# Mutating a nanobody against a dissimilatory sulphite reductase D domain

A histidine on one of the target's strands stood out in this site, surrounded by side chains from the nanobody's framework, CDR2 and CDR3. The target was a dissimilatory sulphite reductase D domain-containing protein from Desulfobacterales, possibly just one domain of it. All structures and binding effects here were computed and would need confirming by experiment.

Target sequence: MNEIQNKILSVMNDSSLKGKKRLSPIDLGKKLDLAQRELRYEVKSLINQQKLAYWHSGSGTYLMLIKDYNSLNKIEESNG

Starting nanobody: QVQLVESGGGLVQAGASLRLSCAASGSFTDGWMDAMGWYRQAPGKQRELVAAIFVDGYFTNYADSVKGRFTISRDRAKNMVYLQMNSLKPEDTAVYYCNFTSVDDGEISESWGQGTQVTVSS

Computed backbone of the complex, before any changes:
Amino acid sequence: MNEIQNKILSVMNDSSLKGKKRLSPIDLGKKLDLAQRELRYEVKSLINQQKLAYWHSGSGTYLMLIKDYNSLNKIEESNG
Amino acid sequence: QVQLVESGGGLVQAGASLRLSCAASGSFTDGWMDAMGWYRQAPGKQRELVAAIFVDGYFTNYADSVKGRFTISRDRAKNMVYLQMNSLKPEDTAVYYCNFTSVDDGEISESWGQGTQVTVSS
Repeated sequence: MNEIQNKILSVMNDSSLKGKKRLSPIDLGKKLDLAQRELRYEVKSLINQQKLAYWHSGSGTYLMLIKDYNSLNKIEESNG
Repeated sequence: QVQLVESGGGLVQAGASLRLSCAASGSFTDGWMDAMGWYRQAPGKQRELVAAIFVDGYFTNYADSVKGRFTISRDRAKNMVYLQMNSLKPEDTAVYYCNFTSVDDGEISESWGQGTQVTVSS
């Protein structure tokens, strides 16, 4: 993981500890002072590393830590 | 521009199953966090998300009211999304819409199908 990816995970983890488990790409980019194209590149790498997940709702599309995604939406374990 | 065509709706008895299909075609934008999903709208109610599946990473999420009964799946090669609906209830009666969502430069882009009616009789 590079320094930018470490910062992304740090912001996501800090937000999750404060109760905000889903962040939009705009909000995350603002917090990190990253352009959306740079954010997209690093987030796609973190998705492939199974560190982040995507979440879609009627109100928007968000990023989550994979642990928060698994807790909220149990895919592999038969517990819903 | 993405075009979406739903099929598979109909009238069934409570407890029955249906499978909805959505065919996607056309020009996709250079987007991020691409997702396909199913929404439904019953008469007099707001449209609600039923299930979503992402193109990248195969993440899924479901409305609580359908968890354990409905399954979203995707055929990447055919650009198809399916909704398997089991143990149908009268409360599932609605028009079901296919949706494609993408993020382009932080902006959400959406495309919608025309809808397919599902009616579940008691």

Numbering runs sequentially along each chain, without an antibody scheme, and mutations always refer to the binder. The histidine was the target's His56, on the same strand as Tyr54 and Trp55. Beside it lay a helical face bearing Arg40, Lys44 and Ile47. Each mutant was built on, and compared with, the best design so far, called the working design.

## 1. Trp32Tyr, Thr60Tyr and Asn61Leu

Trp32Tyr in CDR1 was scored together with Thr60Tyr and Asn61Leu in CDR2, and the predicted verdict was a large loss. The mutant could not be placed reliably on the target and was dropped.

The binder's Trp32 had rested against the target's Pro25, Leu39, Arg40 and Val43 while hydrogen bonding to Tyr54. A smaller tyrosine ring may cover that patch poorly. Leucine also lacks the amide with which the binder's Asn61 had bonded to the target's His56 backbone. Thr60 had bonded through its backbone to the target's Tyr69 and Asn73. No one mutation could be blamed.

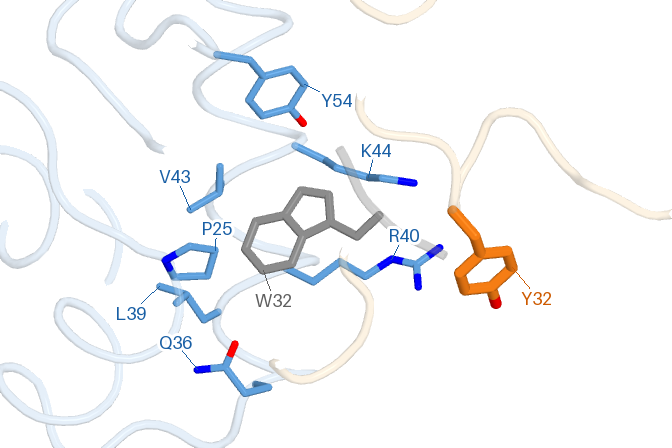
Trp32Tyr laid onto the earlier design's pose, with the old side chain gray, the new one orange and target residues, including Pro25, Arg40, Val43 and Tyr54, blue. Throughout, dashed lines are the polar contacts of just the one model drawn; only those that persist from model to model count as bonds in the text.

## 2. Thr60Tyr and Val103Leu

If the binder carried Thr60Tyr with Val103Leu, the prediction ran, it would bind more strongly. This mutant became the working design.

Tyr60 kept the backbone hydrogen bonds to the target's Tyr69 and Asn73, which need no particular side chain. In CDR3, Val103 had touched the target's Thr61, whereas the longer Leu103 reached Pro25, whose ring is a natural nonpolar partner. That may explain the gain, though neither mutation was isolated. Tyr60 was evidently tolerated, pointing suspicion for the first mutant toward binder positions 32 and 61.

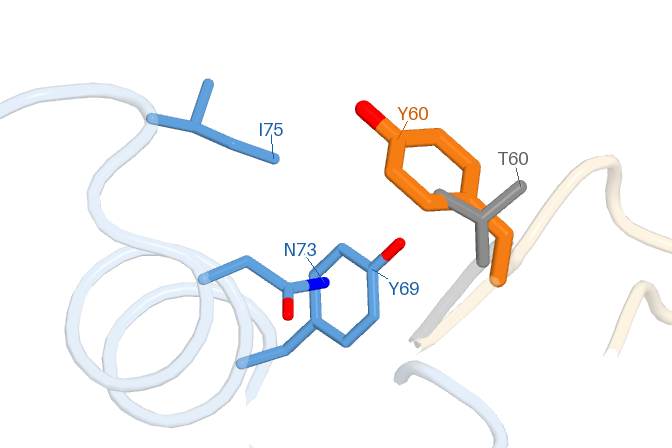
Thr60Tyr beside the target's Tyr69, Asn73 and Ile75.

## 3. Ala35Val, Gly106Asp and Glu110Arg

What Ala35Val, Gly106Asp and Glu110Arg produced was essentially unaltered predicted binding, so the working design stood.

In CDR1, Val35 packed against the target's His56, which alanine had only grazed. In CDR3, Asp106 brushed the target's Ile26 and Gln36, as glycine had. Glu110 had lacked a steady partner, and arginine came just within reach of the target's His56 and its Gly58 to Gly60 loop. These changes could have been individually minor or could have cancelled out.

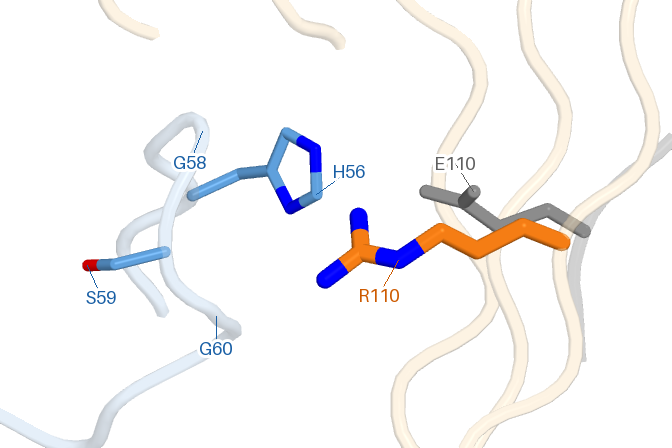
Glu110Arg with the target's His56, Gly58, Ser59 and Gly60.

## 4. Trp32Asn and Asn61Leu

Following Trp32Asn and Asn61Leu, predicted affinity fell sharply. No dependable binding pose emerged, and the pair was discarded.

Small, polar asparagine offers little of the surface that tryptophan had spread over the target's Pro25, Leu39 and Val43. Leu61 again removed the amide that had reached the target's His56 backbone, from a residue that also lay against Trp55. Since both mutants that changed Trp32 included Asn61Leu, the two positions could not be judged separately.

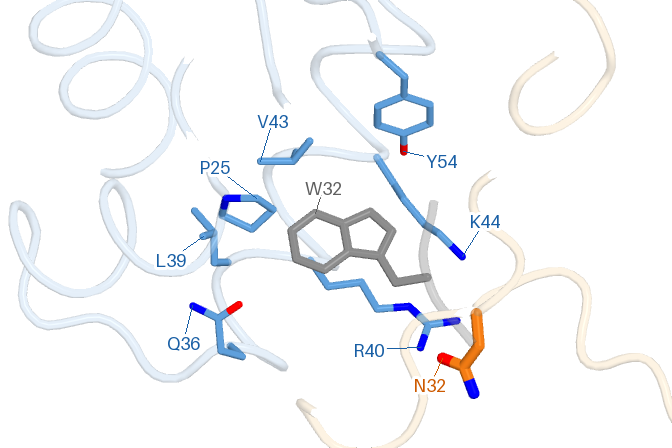
Trp32Asn laid onto the earlier design's pose, near the target's Pro25, Leu39, Arg40, Val43 and Tyr54.

## 5. Gly31Trp and Phe59Leu

The verdict on Gly31Trp with Phe59Leu was a heavy predicted loss. The modelled complex was unreliable, and neither mutation was kept.

Gly31 in CDR1 had made a backbone hydrogen bond to the target's Arg40, and a bulky side chain could distort the loop there. Phe59 in CDR2 had sat among the target's Ile47, Ala53, Tyr54, Ile66 and Tyr69. Leucine is also hydrophobic, but lacks the broad, flat ring that seemed to suit this pocket. Either change could have been responsible.

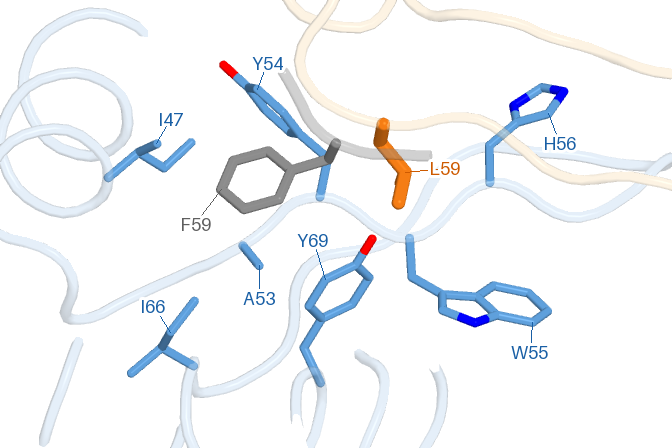
Phe59Leu among the target's Ile47, Ala53, Tyr54, Ile66 and Tyr69.

## 6. Gly31Thr, Phe59Tyr and Asp105Glu

With Gly31Thr, Phe59Tyr and Asp105Glu, the binder was expected to bind far less strongly. It found no convincing position on the target, and the working design remained.

Even threonine restricts a backbone much more than glycine, which might have disturbed the bond to the target's Arg40. Tyr59 kept the aromatic ring but added a hydroxyl, potentially costly in a largely nonpolar pocket. Asp105 in CDR3 had only skimmed the target's Gln36, making it a less obvious suspect.

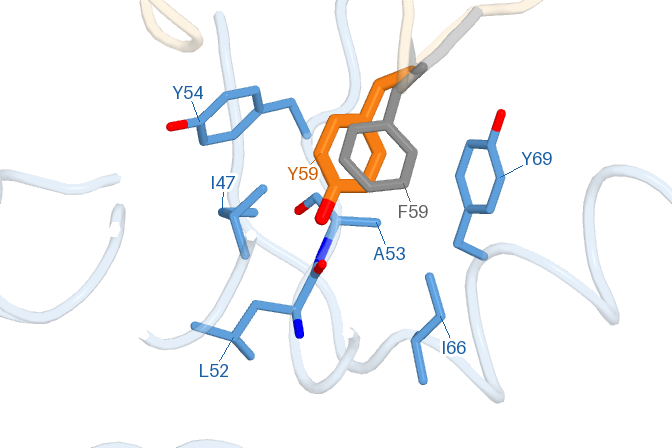
Phe59Tyr laid onto the earlier design's pose, with the target's Ile47, Leu52, Ala53, Tyr54, Ile66 and Tyr69.

## 7. Phe59Tyr and Asn61Tyr

Phe59Tyr and Asn61Tyr together produced much weaker predicted binding. The pose was again uncertain, and the mutant was set aside.

The hydroxyl at binder position 59 was now common to two large losses, though never tested alone. At position 61, a large ring replaced the compact amide that had fitted against the target's Trp55 and bonded to the His56 backbone. Crowding or the loss of that bond may have contributed.

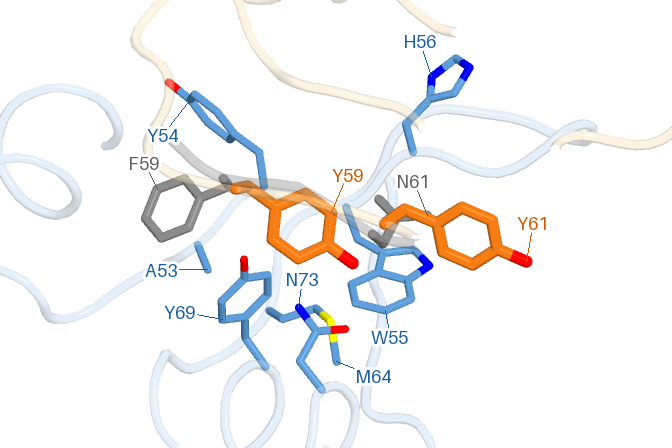
Phe59Tyr and Asn61Tyr laid onto the earlier design's pose, by the target's Ala53, Tyr54, Trp55, His56 and Tyr69.

## 8. Asp30Leu and Phe54Val

Affinity after Asp30Leu and Phe54Val was predicted to decrease steeply. No trustworthy complex was obtained, and both were rejected.

Asp30 in CDR1 had formed a salt bridge with the target's Arg40, which uncharged leucine cannot do. The binder's Phe54 in CDR2 had lain along the target's Tyr54, Trp55 and His56, a stretch that valine is probably too short to cover. The cost could not be divided between charge and packing.

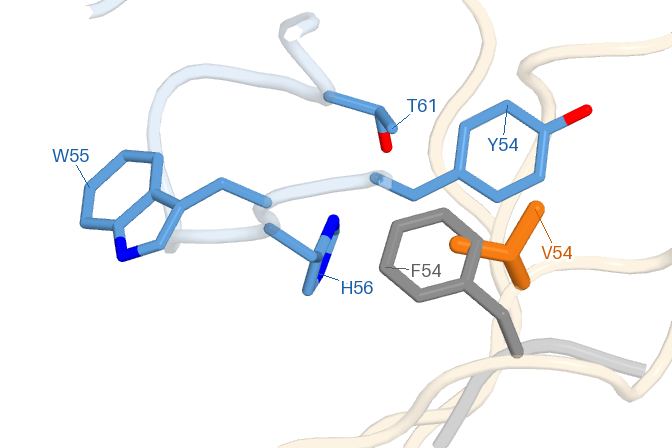
Phe54Val facing the target's Tyr54, Trp55, His56 and Thr61.

## 9. Phe59Arg

Phe59Arg was scored alone, and the computed verdict was a large loss. With no credible pose, it was not carried forward.

This time the effect belonged to one position. Arginine brought a flexible, charged side chain to where phenylalanine had nestled against the target's Ile47, Ile66 and Tyr69. Together with the leucine and tyrosine mutants, it suggested a pocket selective for both shape and nonpolar character.

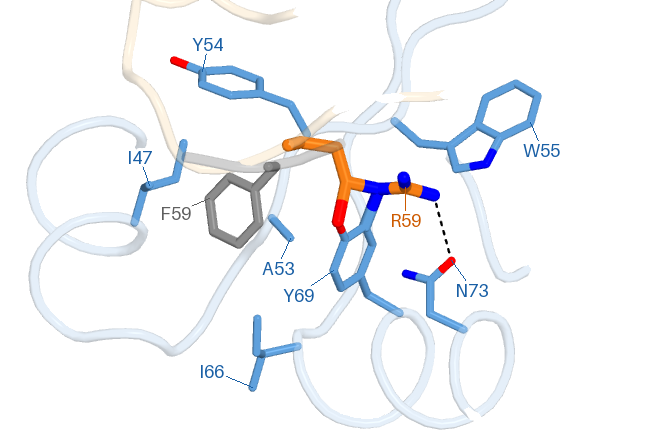
Phe59Arg with the target's Ile47, Ala53, Tyr54, Ile66 and Tyr69.

## 10. Gly106Asp

Given only Gly106Asp, the binder was predicted to hold the target much less tightly, and the glycine was retained.

The contacts did not explain this, since both residues merely grazed the target's Ile26 and Gln36. CDR3 might need glycine's flexibility, but any such need depended on context, because the third mutant had carried Asp106 with no net penalty.

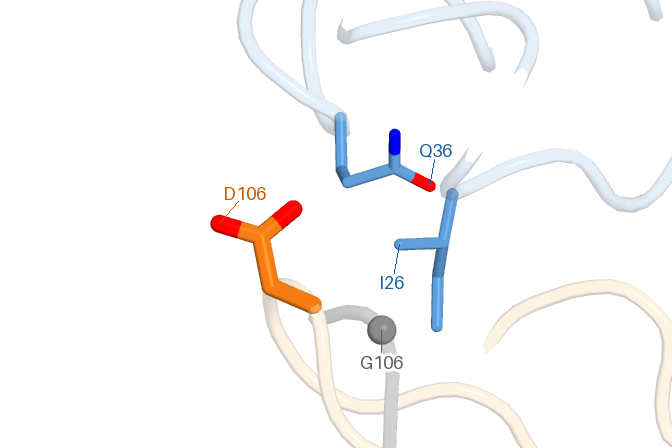
Gly106Asp near the target's Ile26 and Gln36.

## 11. Asp56Glu, Tyr58Gly and Glu110Arg

What Asp56Glu, Tyr58Gly and Glu110Arg gave was tighter modelled binding, and all three entered the working design.

The binder's Asp56 in CDR2 had only brushed the target's Tyr54. Glutamate, one methylene longer, made a salt bridge with the target's Lys44. Arg110 donated a hydrogen bond to the backbone of the target's Gly58, where the former glutamate had made no lasting contact. Binder position 58 had no steady partner before or after. The new polar interactions were plausible causes, but the credit belonged to the set.

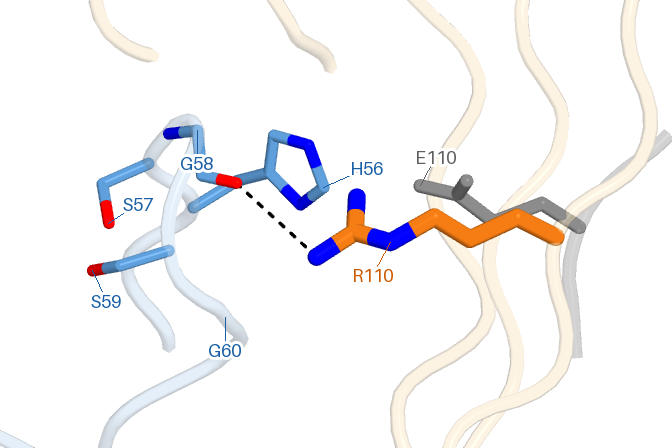
Glu110Arg alongside the target's His56, Ser57, Gly58, Ser59 and Gly60.

## 12. Val55Leu

Following Val55Leu, predicted affinity increased, and the mutation was adopted.

Neither side chain touched the target consistently, so the contacts offered no explanation. The position lies between the binder's Phe54 and Glu56, and leucine might have helped CDR2 present those neighbours.

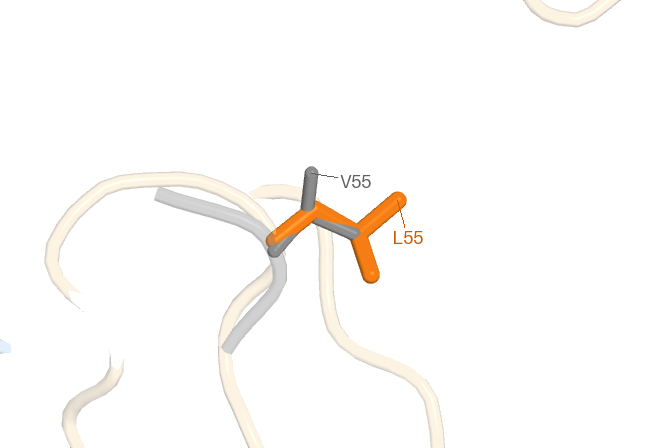
Val55Leu, with no target residue close enough to be drawn.

## 13. Ala35Val

Scored by itself, Ala35Val drew a neutral predicted verdict, and the working design kept alanine.

As in the third mutant, valine turned a glancing touch on the target's His56 into real packing. That histidine was already well surrounded, so further contact may have had little to add.

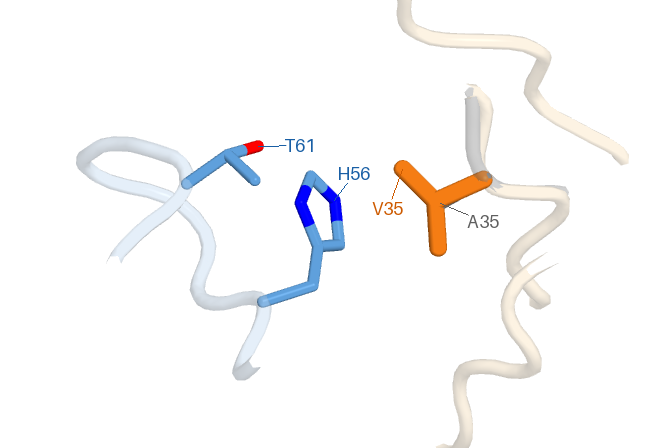
Ala35Val next to the target's His56 and Thr61.

## 14. Phe54Met, Phe59Val and Tyr60Ser

If given Phe54Met, Phe59Val and Tyr60Ser, the binder was expected to bind far more weakly. Its placement became unreliable, and the mutant was abandoned.

CDR2 lost the ring that had covered the target's Tyr54 to His56 strand and the ring that had filled the pocket by Ile47. Flexible methionine and short valine probably substituted poorly. Serine could in principle keep Tyr60's backbone bonds to the target's Tyr69 and Asn73, making the phenylalanine replacements the likelier causes.

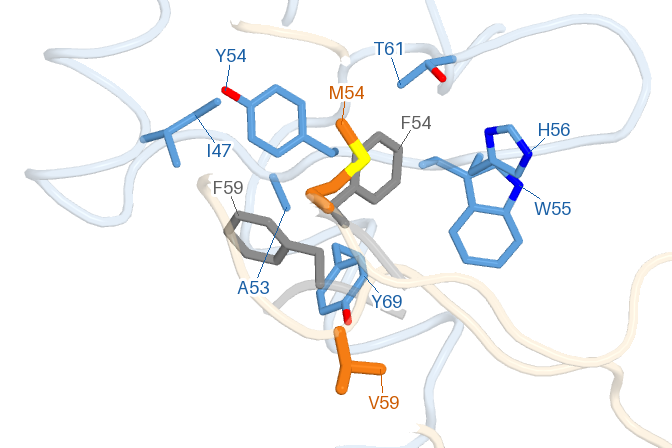
Phe59Val and Phe54Met with the target's Ile47, Tyr54, Trp55, His56 and Tyr69.

## 15. Ser102Val

Ser102Val left computed binding about where it was and was not taken up.

Although flanked in CDR3 by Thr101 and Leu103, which both met the target, position 102 made no stable contact as serine or valine. The added hydrophobic surface apparently found no partner.

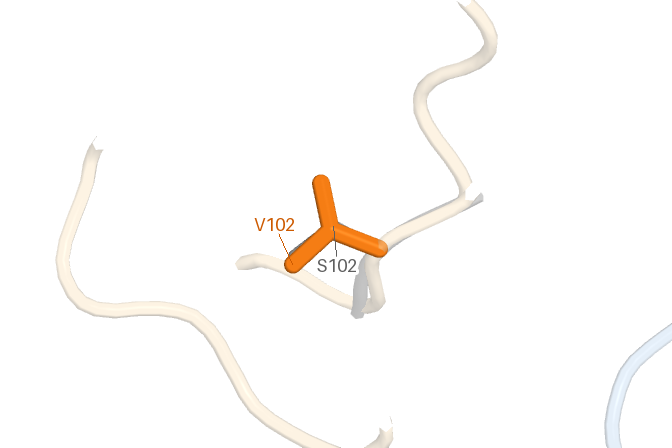
Ser102Val, with no target residue near enough to be shown.

## 16. Phe28Leu

After Phe28Leu, predicted affinity was roughly maintained, and the working design was left alone.

Neither residue at this CDR1 position engaged the target steadily. Unlike the binder's Phe54 and Phe59, this ring had no evident part in the interface, which probably made it replaceable.

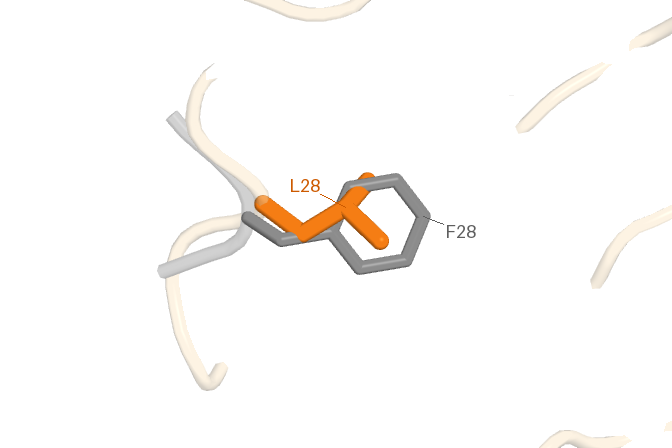
Phe28Leu, with no target residue within drawing range.

## 17. Glu56Asp, Gly106Asp and Ile108Thr

The predicted verdict on Glu56Asp, Gly106Asp and Ile108Thr was a loss, and none was kept.

The binder's Glu56 had both packed against the target's Lys44 and paired with its charge. Aspartate only brushed Lys44 and Tyr54, suggesting that the right charge also needed enough reach. However, Gly106Asp had been harmful alone and could have contributed, with Asp106 here just grazing the target's Ile26. Position 108 in CDR3 had no steady contact either way.

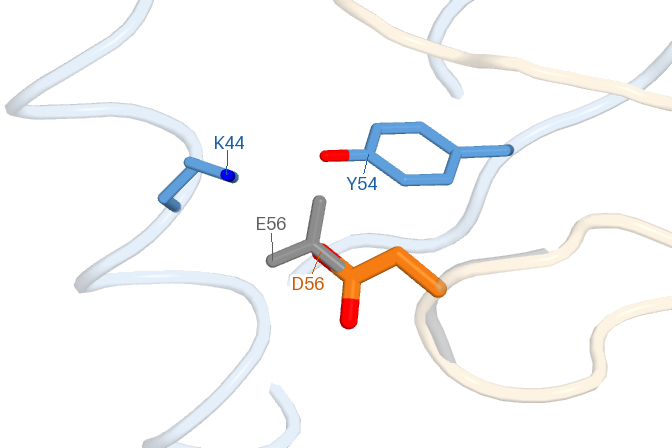
Glu56Asp with the target's Lys44 and Tyr54.

## The final design

The best design was the twelfth mutant, carrying Val55Leu, Asp56Glu, Tyr58Gly, Thr60Tyr, Val103Leu and Glu110Arg. It was predicted to bind far better than the starting nanobody, with a confidently modelled interface.

Final sequence: QVQLVESGGGLVQAGASLRLSCAASGSFTDGWMDAMGWYRQAPGKQRELVAAIFLEGGFYNYADSVKGRFTISRDRAKNMVYLQMNSLKPEDTAVYYCNFTSLDDGEISRSWGQGTQVTVSS

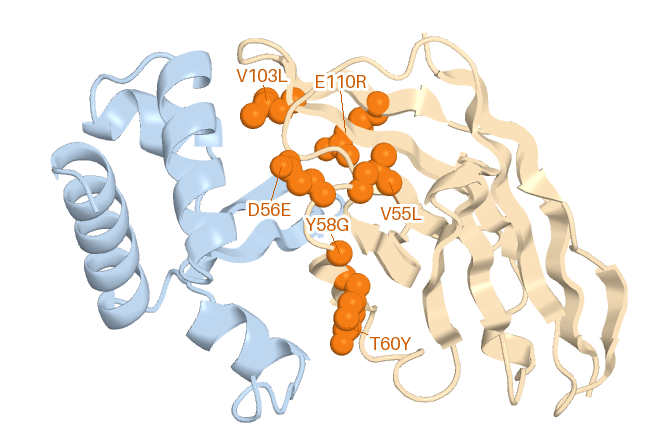
The whole final complex, with the target pale blue, the binder pale orange and side chains that differ from the start as orange spheres.

## What this target wanted

The predictions favored keeping the aromatic core: the binder's Phe59 in the pocket by the target's Ile47, Ile66 and Tyr69, Phe54 along the His56 strand, and Trp32 over Pro25, Leu39 and Val43. Only Phe59 was tested alone. The binder's Met33, Tyr39, Leu49, Ala52 and Thr101 also contacted the target but were never varied.

Around that core, they favored the binder's acidic Asp30 and flexible Gly31 facing the target's Arg40, a glutamate at position 56 to reach Lys44, and the small amide of Asn61 against the His56 backbone. Leu103 against the target's Pro25 and Tyr60, bonding through its backbone, were favored as a pair. Leu55 helped without a steady contact. The binder's Gly58 and Arg110 came as part of a favorable set, though Arg110's hydrogen bond was not a steady feature of the final model.

The predictions argued against shrinking the interface rings, adding polarity or charge at binder position 59, and putting aspartate at 106. Swaps at positions 28, 35 and 102 made little predicted difference.